The target was a MaoC-like protein.

Target sequence: MQQLVINSYDEFAAYLGKELGVSDWLPVDQERINKFADATLDPQWIHVDVERAKRESPYKSTIAHGYLTLSLLPYLWNQIIKVNNLEMMVNYGMDQMKFGQAVVTGSRIRLVAKLKDITNLRGICRAAIDFKIEIEGQRKPALQGIATFLYYFK

Starting minibinder sequence: MTAREIIREIKRRAGGKNPADAIIAIVKEFRDNPRLTGEVISLLQDIIRAIEAGDEEVEDNYFIIDFLLRSLAEFKNPRIASLAKEAVELLN

Folding the sequences together gives this model.
């Protein structure tokens, strides 16, 4: 809900070890799943065949691709934080990624993010974000890991 | 039969692809062969022990285990269904 606004490395670094925020809930519907399946050439029946999934999947529904959940990270991240005074920002990498509970079609997901580590590397801010993608009403997350971003402050 | 053995067999049948069809085939074999009931019960008990112990193999193969367990929870055999449902709750 409330977006964190960061204007400098020092402001960002003040959150070391702290929660940065929680995004809004985002529904993951069949239309989004179908578009992702087409774009990534992954039309497996567990994701796109609604009638077969009702009959043969133990989830009794289609489920989202794990990579779709991951690919929504930048959108959800932008709900949590806005970093100003940048020349640019770059996705640097991901570590310790674990896919968890299946996202049943129609479920809502959200991002929870904590600042795990942050360093100034010759004027480049490298921020490591400990994140979870939660599923509404479920104890275990759909996805968790570490996302590293590079912020080039002006 | 153990959790590790069934995971290995499912992965072997999947051949590097999504394991859903491999799991469905194995579950069908279990359903079609009542003589395997003892082995399925033993497997479910081993999976429960592995979950309780925090076995890394279960965590690393969460989708396979969750899919398998939820499929077994739909069995008509009440011992299998009950153990599978218990395992799903412990896992999640």
């Amino acid at each position: 809900m409330q977006q964190l606004v960061i204007n400098s490395y020092d402001e960002f670094a003040a959150y070391l070890g702290k929660e940065l925020g929680v995004s809004d809930w985002l529904p993951v519907d069949q239309e989004r799943i179908n578009k992702f399946a087409d774009a990534t050439l992954d039309p497996q029946w567990i994701h796109v065949d609604v009638e077969r999934a009702k009959r043969e999947s133990p989830y009794k529904s289609t489920i989202a691709h794990g990579y779709l959940t991951l690919s929504l990270l930048p959108y959800l991240w932008n709900q949590i934080i806005k970093v100003n005074n940048l020349e640019m920002m770059v996705n640097y990498g991901m570590d310790q990624m674990k896919f968890g509970q299946a996202v049943v079609t129609g479920s809502r997901i959200r991002l929870v993010a904590k600042l795990k580590d942050i360093t100034n590397l010759r004027g480049i801010c490298r921020a490591a974000i400990d994140f979870k993608i939660e599923i509404e009403g479920q104890r275990k997350p759909a996805l968790q890991g570490i996302a590293t971003f590079l912020y080039y402050f002006k | 039969m153990t959790a590790r053995e069934i995971i290995r067999e499912i992965k072997r049948r999947a051949g590097g692809k999504n394991p859903a069809d491999a799991i469905i085939a194995i579950v069908k074999e279990f359903r079609d062969n009542p003589r395997l009931t003892g082995e399925v019960i033993s497997l479910l008990q081993d999976i429960i022990r592995a979950i309780e112990a925090g076995d890394e193999e279960v965590e690393d193969n969460y989708f396979i285990i969750d899919f398998l367990l939820r499929s077994l929870a739909e069995f008509k055999n009440p011992r299998i269904a009950s153990l599978a449902k218990e395992a799903v709750e412990l896992l999640n």

All structures and binding effects described here were predicted by computation, not measured in a laboratory.

## Mutant 1: I24N/N92W

In the starting binder, the first working design, I24 on helix 2 lay against target W45, and the C-terminal N92 made a backbone hydrogen bond to target R139. With I24N/N92W, the predicted interaction lost much of its strength. No reliable binding pose emerged. A polar asparagine probably suited the tryptophan ring poorly, though the bulkier terminus may also have mattered.

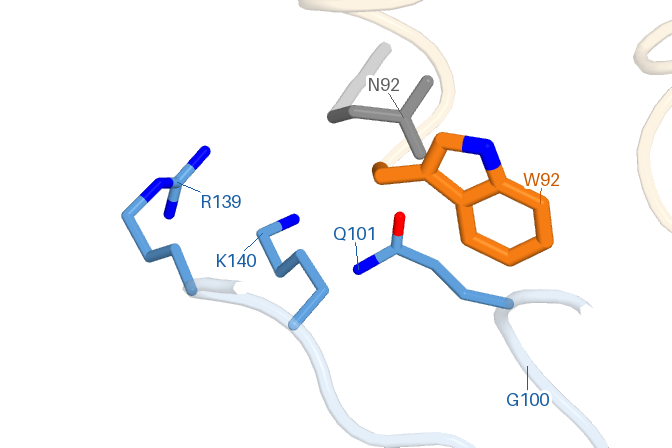
N92W near target G100, Q101, R139 and K140, with the old side chain gray, the new one orange and target residues blue. Each close-up shows one of several predicted models, with close polar atoms joined by dashes; the text counts only contacts that most of the models share.

## Mutant 2: K11R/D32E

Binder K11 on helix 1 and D32 on helix 2 had no lasting target contact. The computed binding call for K11R/D32E was essentially no change, and the pair was not kept. Both replacements preserved charge and stayed off the interface, which likely explained the result.

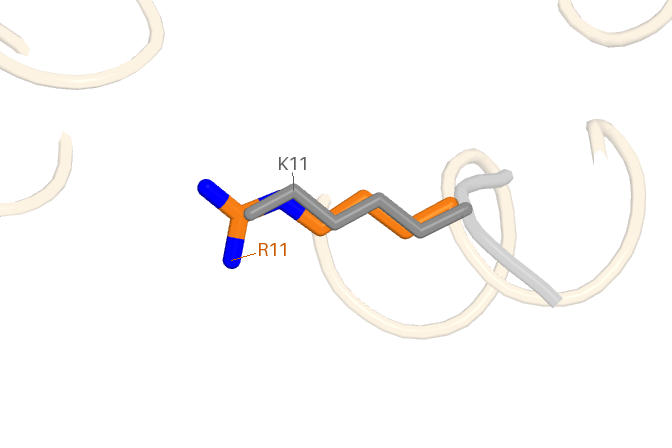
K11R, with no target residue close enough to draw.

## Mutant 3: K17G/F75L

K17 and F75 sat in binder loops, neither steadily touching the target. Relative to the working design, K17G/F75L made a better predicted binder and was carried forward. The new residues also stayed off the target, but binder N18 gained a hydrogen bond to target Q44. Glycine may have let that loop adjust, although neither substitution was tested alone.

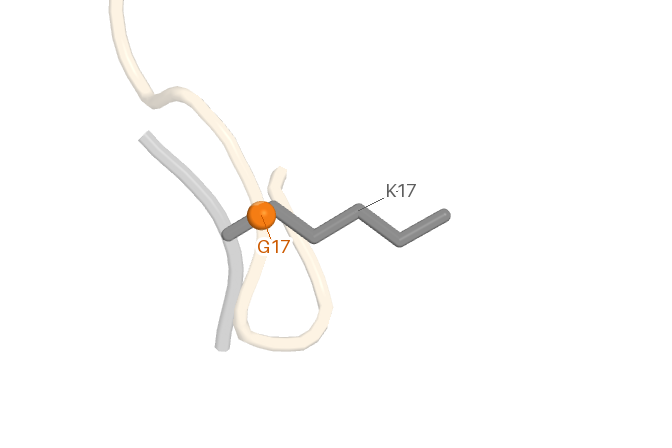
K17G, with no target residue within drawing range.

## Mutant 4: D21G/L91A

Binder D21 on helix 2 hydrogen-bonded to target W45 and formed a salt bridge with target R52, while L91 on helix 5 grazed target K140. The modelled interaction weakened with D21G/L91A. G21 lost both contacts, A91 still grazed K140, and binder Y62 gained a hydrogen bond to target Q101. Losing the carboxylate seemed the likeliest cost, perhaps compounded by glycine loosening the helix.

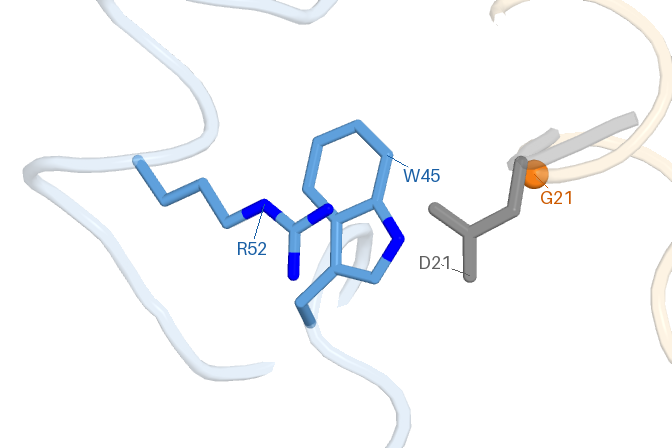
D21G beside target W45 and R52.

## Mutant 5: N18T/N92Q

Binder loop residue N18 touched and hydrogen-bonded to target Q44; N92 rested on target Q101 and made its backbone bond to R139. The binding prediction for N18T/N92Q was a gain, and this became the working design. T18 kept both Q44 contacts, while Q92 only brushed target Q101, Q138, R139 and K140. The benefit may have been indirect, since binder Y62 gained a hydrogen bond to target Q101 and binder D66 settled against target Y59.

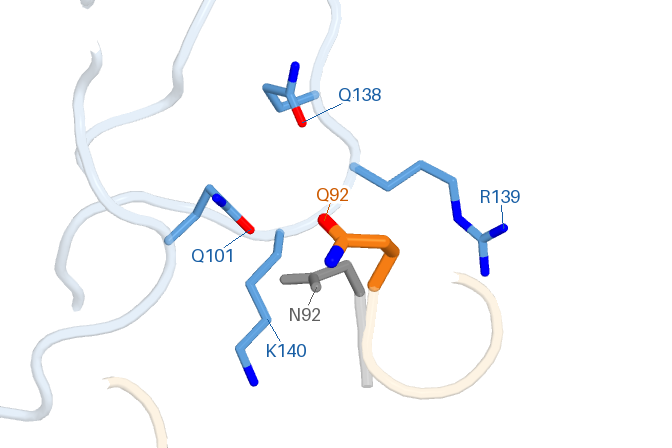
N92Q with target Q101, Q138, R139 and K140.

## Mutant 6: Y62H/R70Y

On binder helix 4, Y62 covered target G100, Q101 and K140 and hydrogen-bonded to Q101, while R70 lay across target P58 and Y59. Y62H/R70Y was predicted to make a far poorer binder. It could not be placed confidently on the target, possibly because two central contacts were disturbed at once.

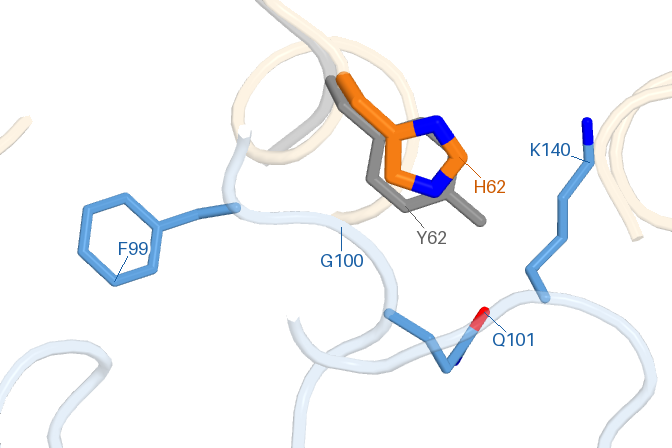
Y62H among target F99, G100, Q101 and K140.

## Mutant 7: E59W/D66P

Binder E59 on helix 4 skimmed target K98, and D66 touched and hydrogen-bonded to target Y59. The computed interaction weakened greatly with E59W/D66P. W59 only brushed target K140, and P66 only brushed Y59. Binder Y62 traded target Q101 and K140 for F99, and new contacts elsewhere did not compensate. Proline could not replace the hydrogen bond and probably distorted the helix.

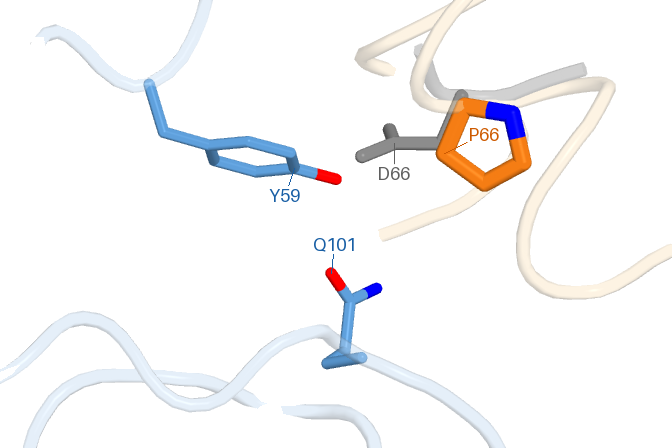
D66P near target Y59 and Q101.

## Mutant 8: D66L/R70L

Binder D66 and R70, a helical turn apart, both met target Y59, with R70 also reaching target P58. The predicted call for D66L/R70L was a large loss. No dependable pose was found. Leucine offered neither aspartate's hydrogen bond nor arginine's reach, suggesting that hydrophobicity alone did not satisfy this target loop.

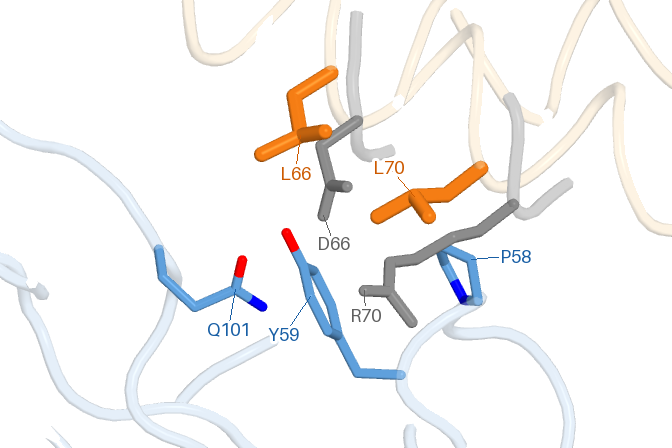
D66L and R70L with target P58, Y59 and Q101.

## Mutant 9: A20I/D21E

Binder A20 on helix 2 lightly touched target W45 and I46, beside D21's bonds to target W45 and R52. Against the working design, A20I/D21E gave a much poorer modelled binder. Yet I20 pressed against W45 and I46, E21 kept both bonds, and binder F67 reached target I46. The contacts did not explain the loss, though crowding was a possibility.

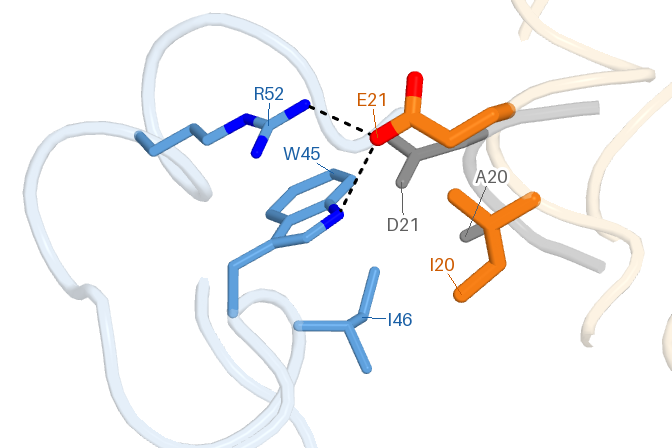
A20I and D21E beside target W45, I46 and R52.

## Mutant 10: T18F/Q92N

Binder T18 touched and hydrogen-bonded to target Q44, while Q92 sat loosely by target Q101 and Q138 to K140. The interaction lost predicted strength with T18F/Q92N. F18 lay against target Q44 and I46 without the hydrogen bond, and N92 regained its backbone bond to R139. The binder Y62 and D66 contacts gained in mutant 5 disappeared, so lost polar bonds may have outweighed the added packing.

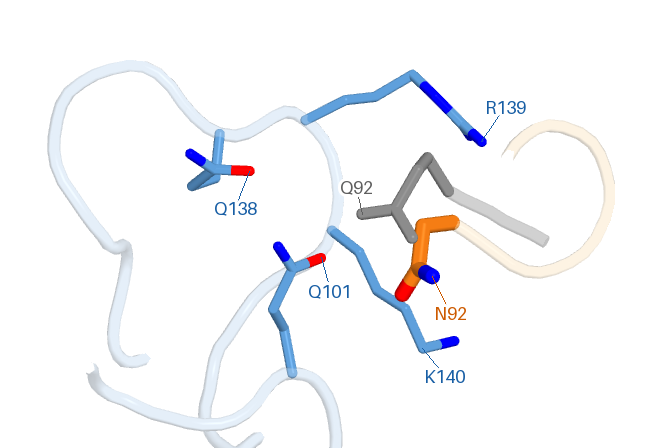
Q92N near target Q101, Q138, R139 and K140.

## Mutant 11: Q45R/S71L

Binder Q45 on helix 3 had no persistent target contact, and S71 on helix 4 just reached target P58. The computed call for Q45R/S71L was a gain, and both substitutions entered the working design. R45 stayed off the interface, while L71 nestled against P58; binder D66 lost its packing with target Y59 but kept the hydrogen bond. Covering the nonpolar proline ring plausibly helped, though leucine's share was not isolated.

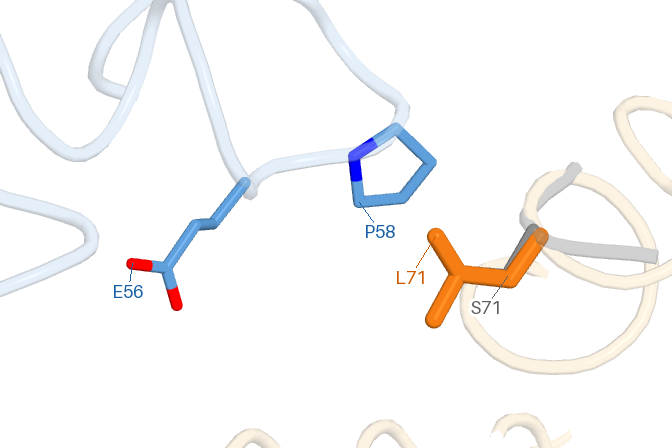
S71L with target E56 and P58.

## Mutant 12: I24V/L90R

Binder I24 rested on target W45, and L90 on helix 5 had no stable target contact. I24V/L90R made a poorer predicted binder than the working design. V24 still met W45 and R90 found no target partner, while binder Y62 lost packing with target Q101. Valine may have covered the ring less fully, or arginine may have unsettled helix 5.

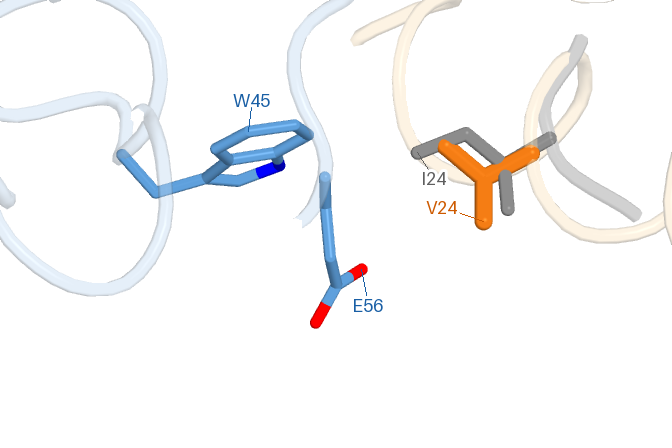
I24V beside target W45 and E56.

## Mutant 13: E59Y/E74I

At opposite ends of binder helix 4, E59 and E74 by now formed salt bridges with target K140 and K60, respectively. Modelled interaction strength fell sharply with E59Y/E74I. The new tyrosine made no steady target contact, and I74 merely skimmed K60. The two lysines probably favored acidic partners.

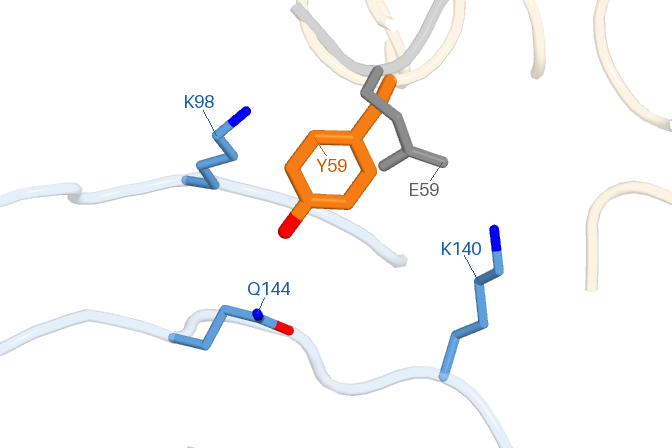
E59Y near target K98, K140 and Q144.

## Mutant 14: I24M/D66M

Binder I24 contacted target W45, and D66 hydrogen-bonded to target Y59. The prediction for I24M/D66M was a large loss of binding. M24 kept W45 and added target E56, but M66 hardly reached Y59. Despite gains elsewhere, binder F63 and F67 lost target I63 and Y59, respectively, suggesting that aspartate had helped seat helix 4.

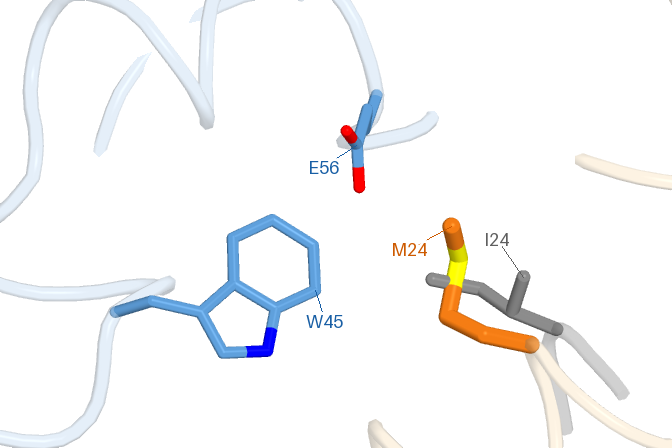
I24M with target W45 and E56.

## Mutant 15: R70V/Q92F

Binder R70 spanned target P58 and Y59, and Q92 now made a backbone hydrogen bond to target R139. R70V/Q92F produced a far poorer binder by prediction. Its pose was uncertain, so contacts could not separate the effects of the shorter side chain and the aromatic terminus.

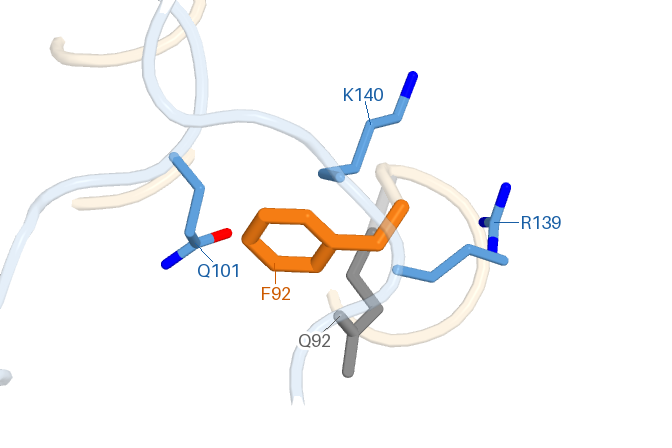
Q92F, laid onto the earlier design's pose, with target Q101, R139 and K140.

## Mutant 16: A20V/F67W

Binder A20 sat against target W45, and F67 on helix 4 against target P58 and Y59. The A20V/F67W interaction was computed to be much weaker. V20 added target I46, and W67 added target W45, I46 and S57, but binder Y62 and F63 lost packing with target Q101 and I63, respectively. The extra bulk may have displaced helix 4.

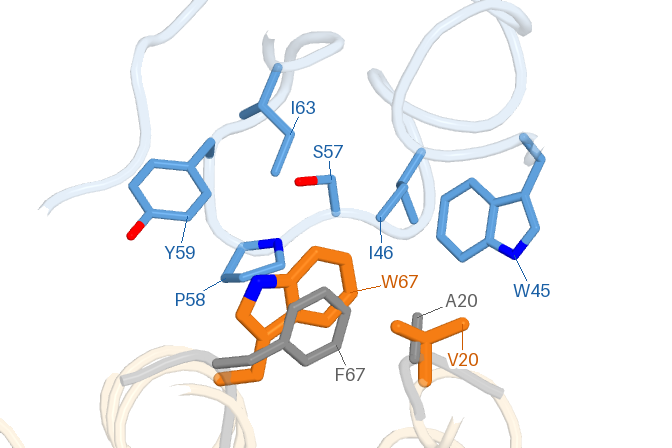
A20V and F67W among target W45, I46, S57, P58, Y59 and I63.

## Mutant 17: Y62R/L91V

Binder Y62 lay over target G100, Q101 and K140, hydrogen-bonding to Q101, while L91 grazed K140. The modelled call for Y62R/L91V was a large loss. V91 kept the light contact, but R62 lost tyrosine's interactions and placed a positive charge near K140. Repulsion probably added to the cost of removing the ring.

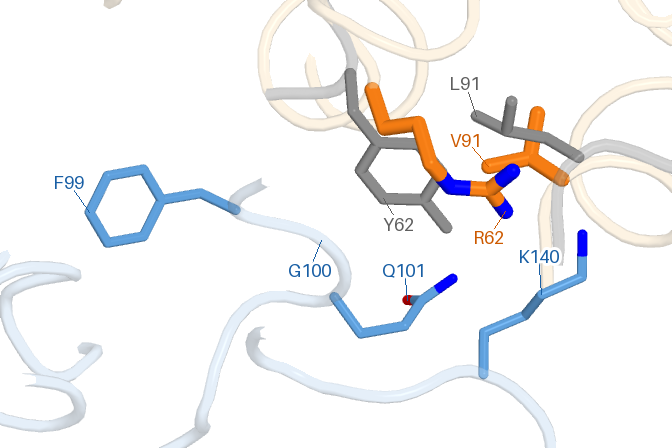
Y62R and L91V near target F99, G100, Q101 and K140.

## Mutant 18: R70V/L90Y

Binder R70 leaned on target P58 and Y59, while L90 had no regular target contact. Relative to the working design, R70V/L90Y made a far poorer predicted binder. V70 retained only P58, and Y90 stayed off the target. Every replacement of R70 accompanied a large loss, suggesting that its long, flexible side chain mattered, although it was never changed alone.

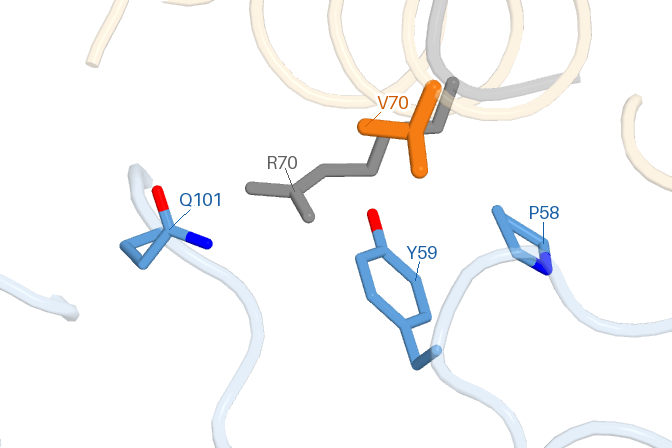
R70V beside target P58, Y59 and Q101.

## Final design

The best design was mutant 11, carrying K17G/N18T/Q45R/S71L/F75L/N92Q. It was predicted to bind far better than the start, with a confidently modelled interface.

Final sequence: MTAREIIREIKRRAGGGTPADAIIAIVKEFRDNPRLTGEVISLLRDIIRAIEAGDEEVEDNYFIIDFLLRLLAELKNPRIASLAKEAVELLQ

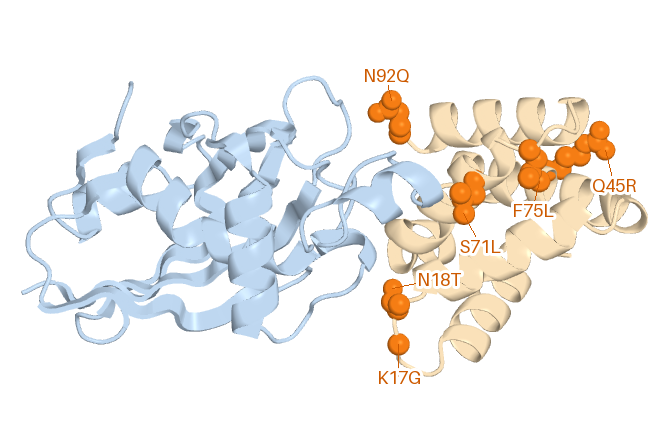
The final complex, with the target pale blue, the binder pale orange and side chains that differ from the start as orange spheres.

Because substitutions came in pairs, preferences at single positions remained inferences. On binder helix 4, the predictions favored tyrosine at 62 against target G100, Q101 and K140, aspartate at 66 bonding to target Y59, and arginine at 70 across target P58 and Y59. Nonpolar binder F63, F67 and L71 covered the target's I63, Y59 and P58, flanked by glutamates at 59 and 74 facing target lysines.

Around target Q44, W45 and R52, the predictions favored a small hydrogen-bonding residue at binder position 18, alanine at 20, aspartate at 21 and isoleucine at 24. They disfavored extra bulk at 20 or 67, positive charge at 62, proline within helix 4, and trading the interface's hydrogen bonds or salt bridges for hydrophobic side chains.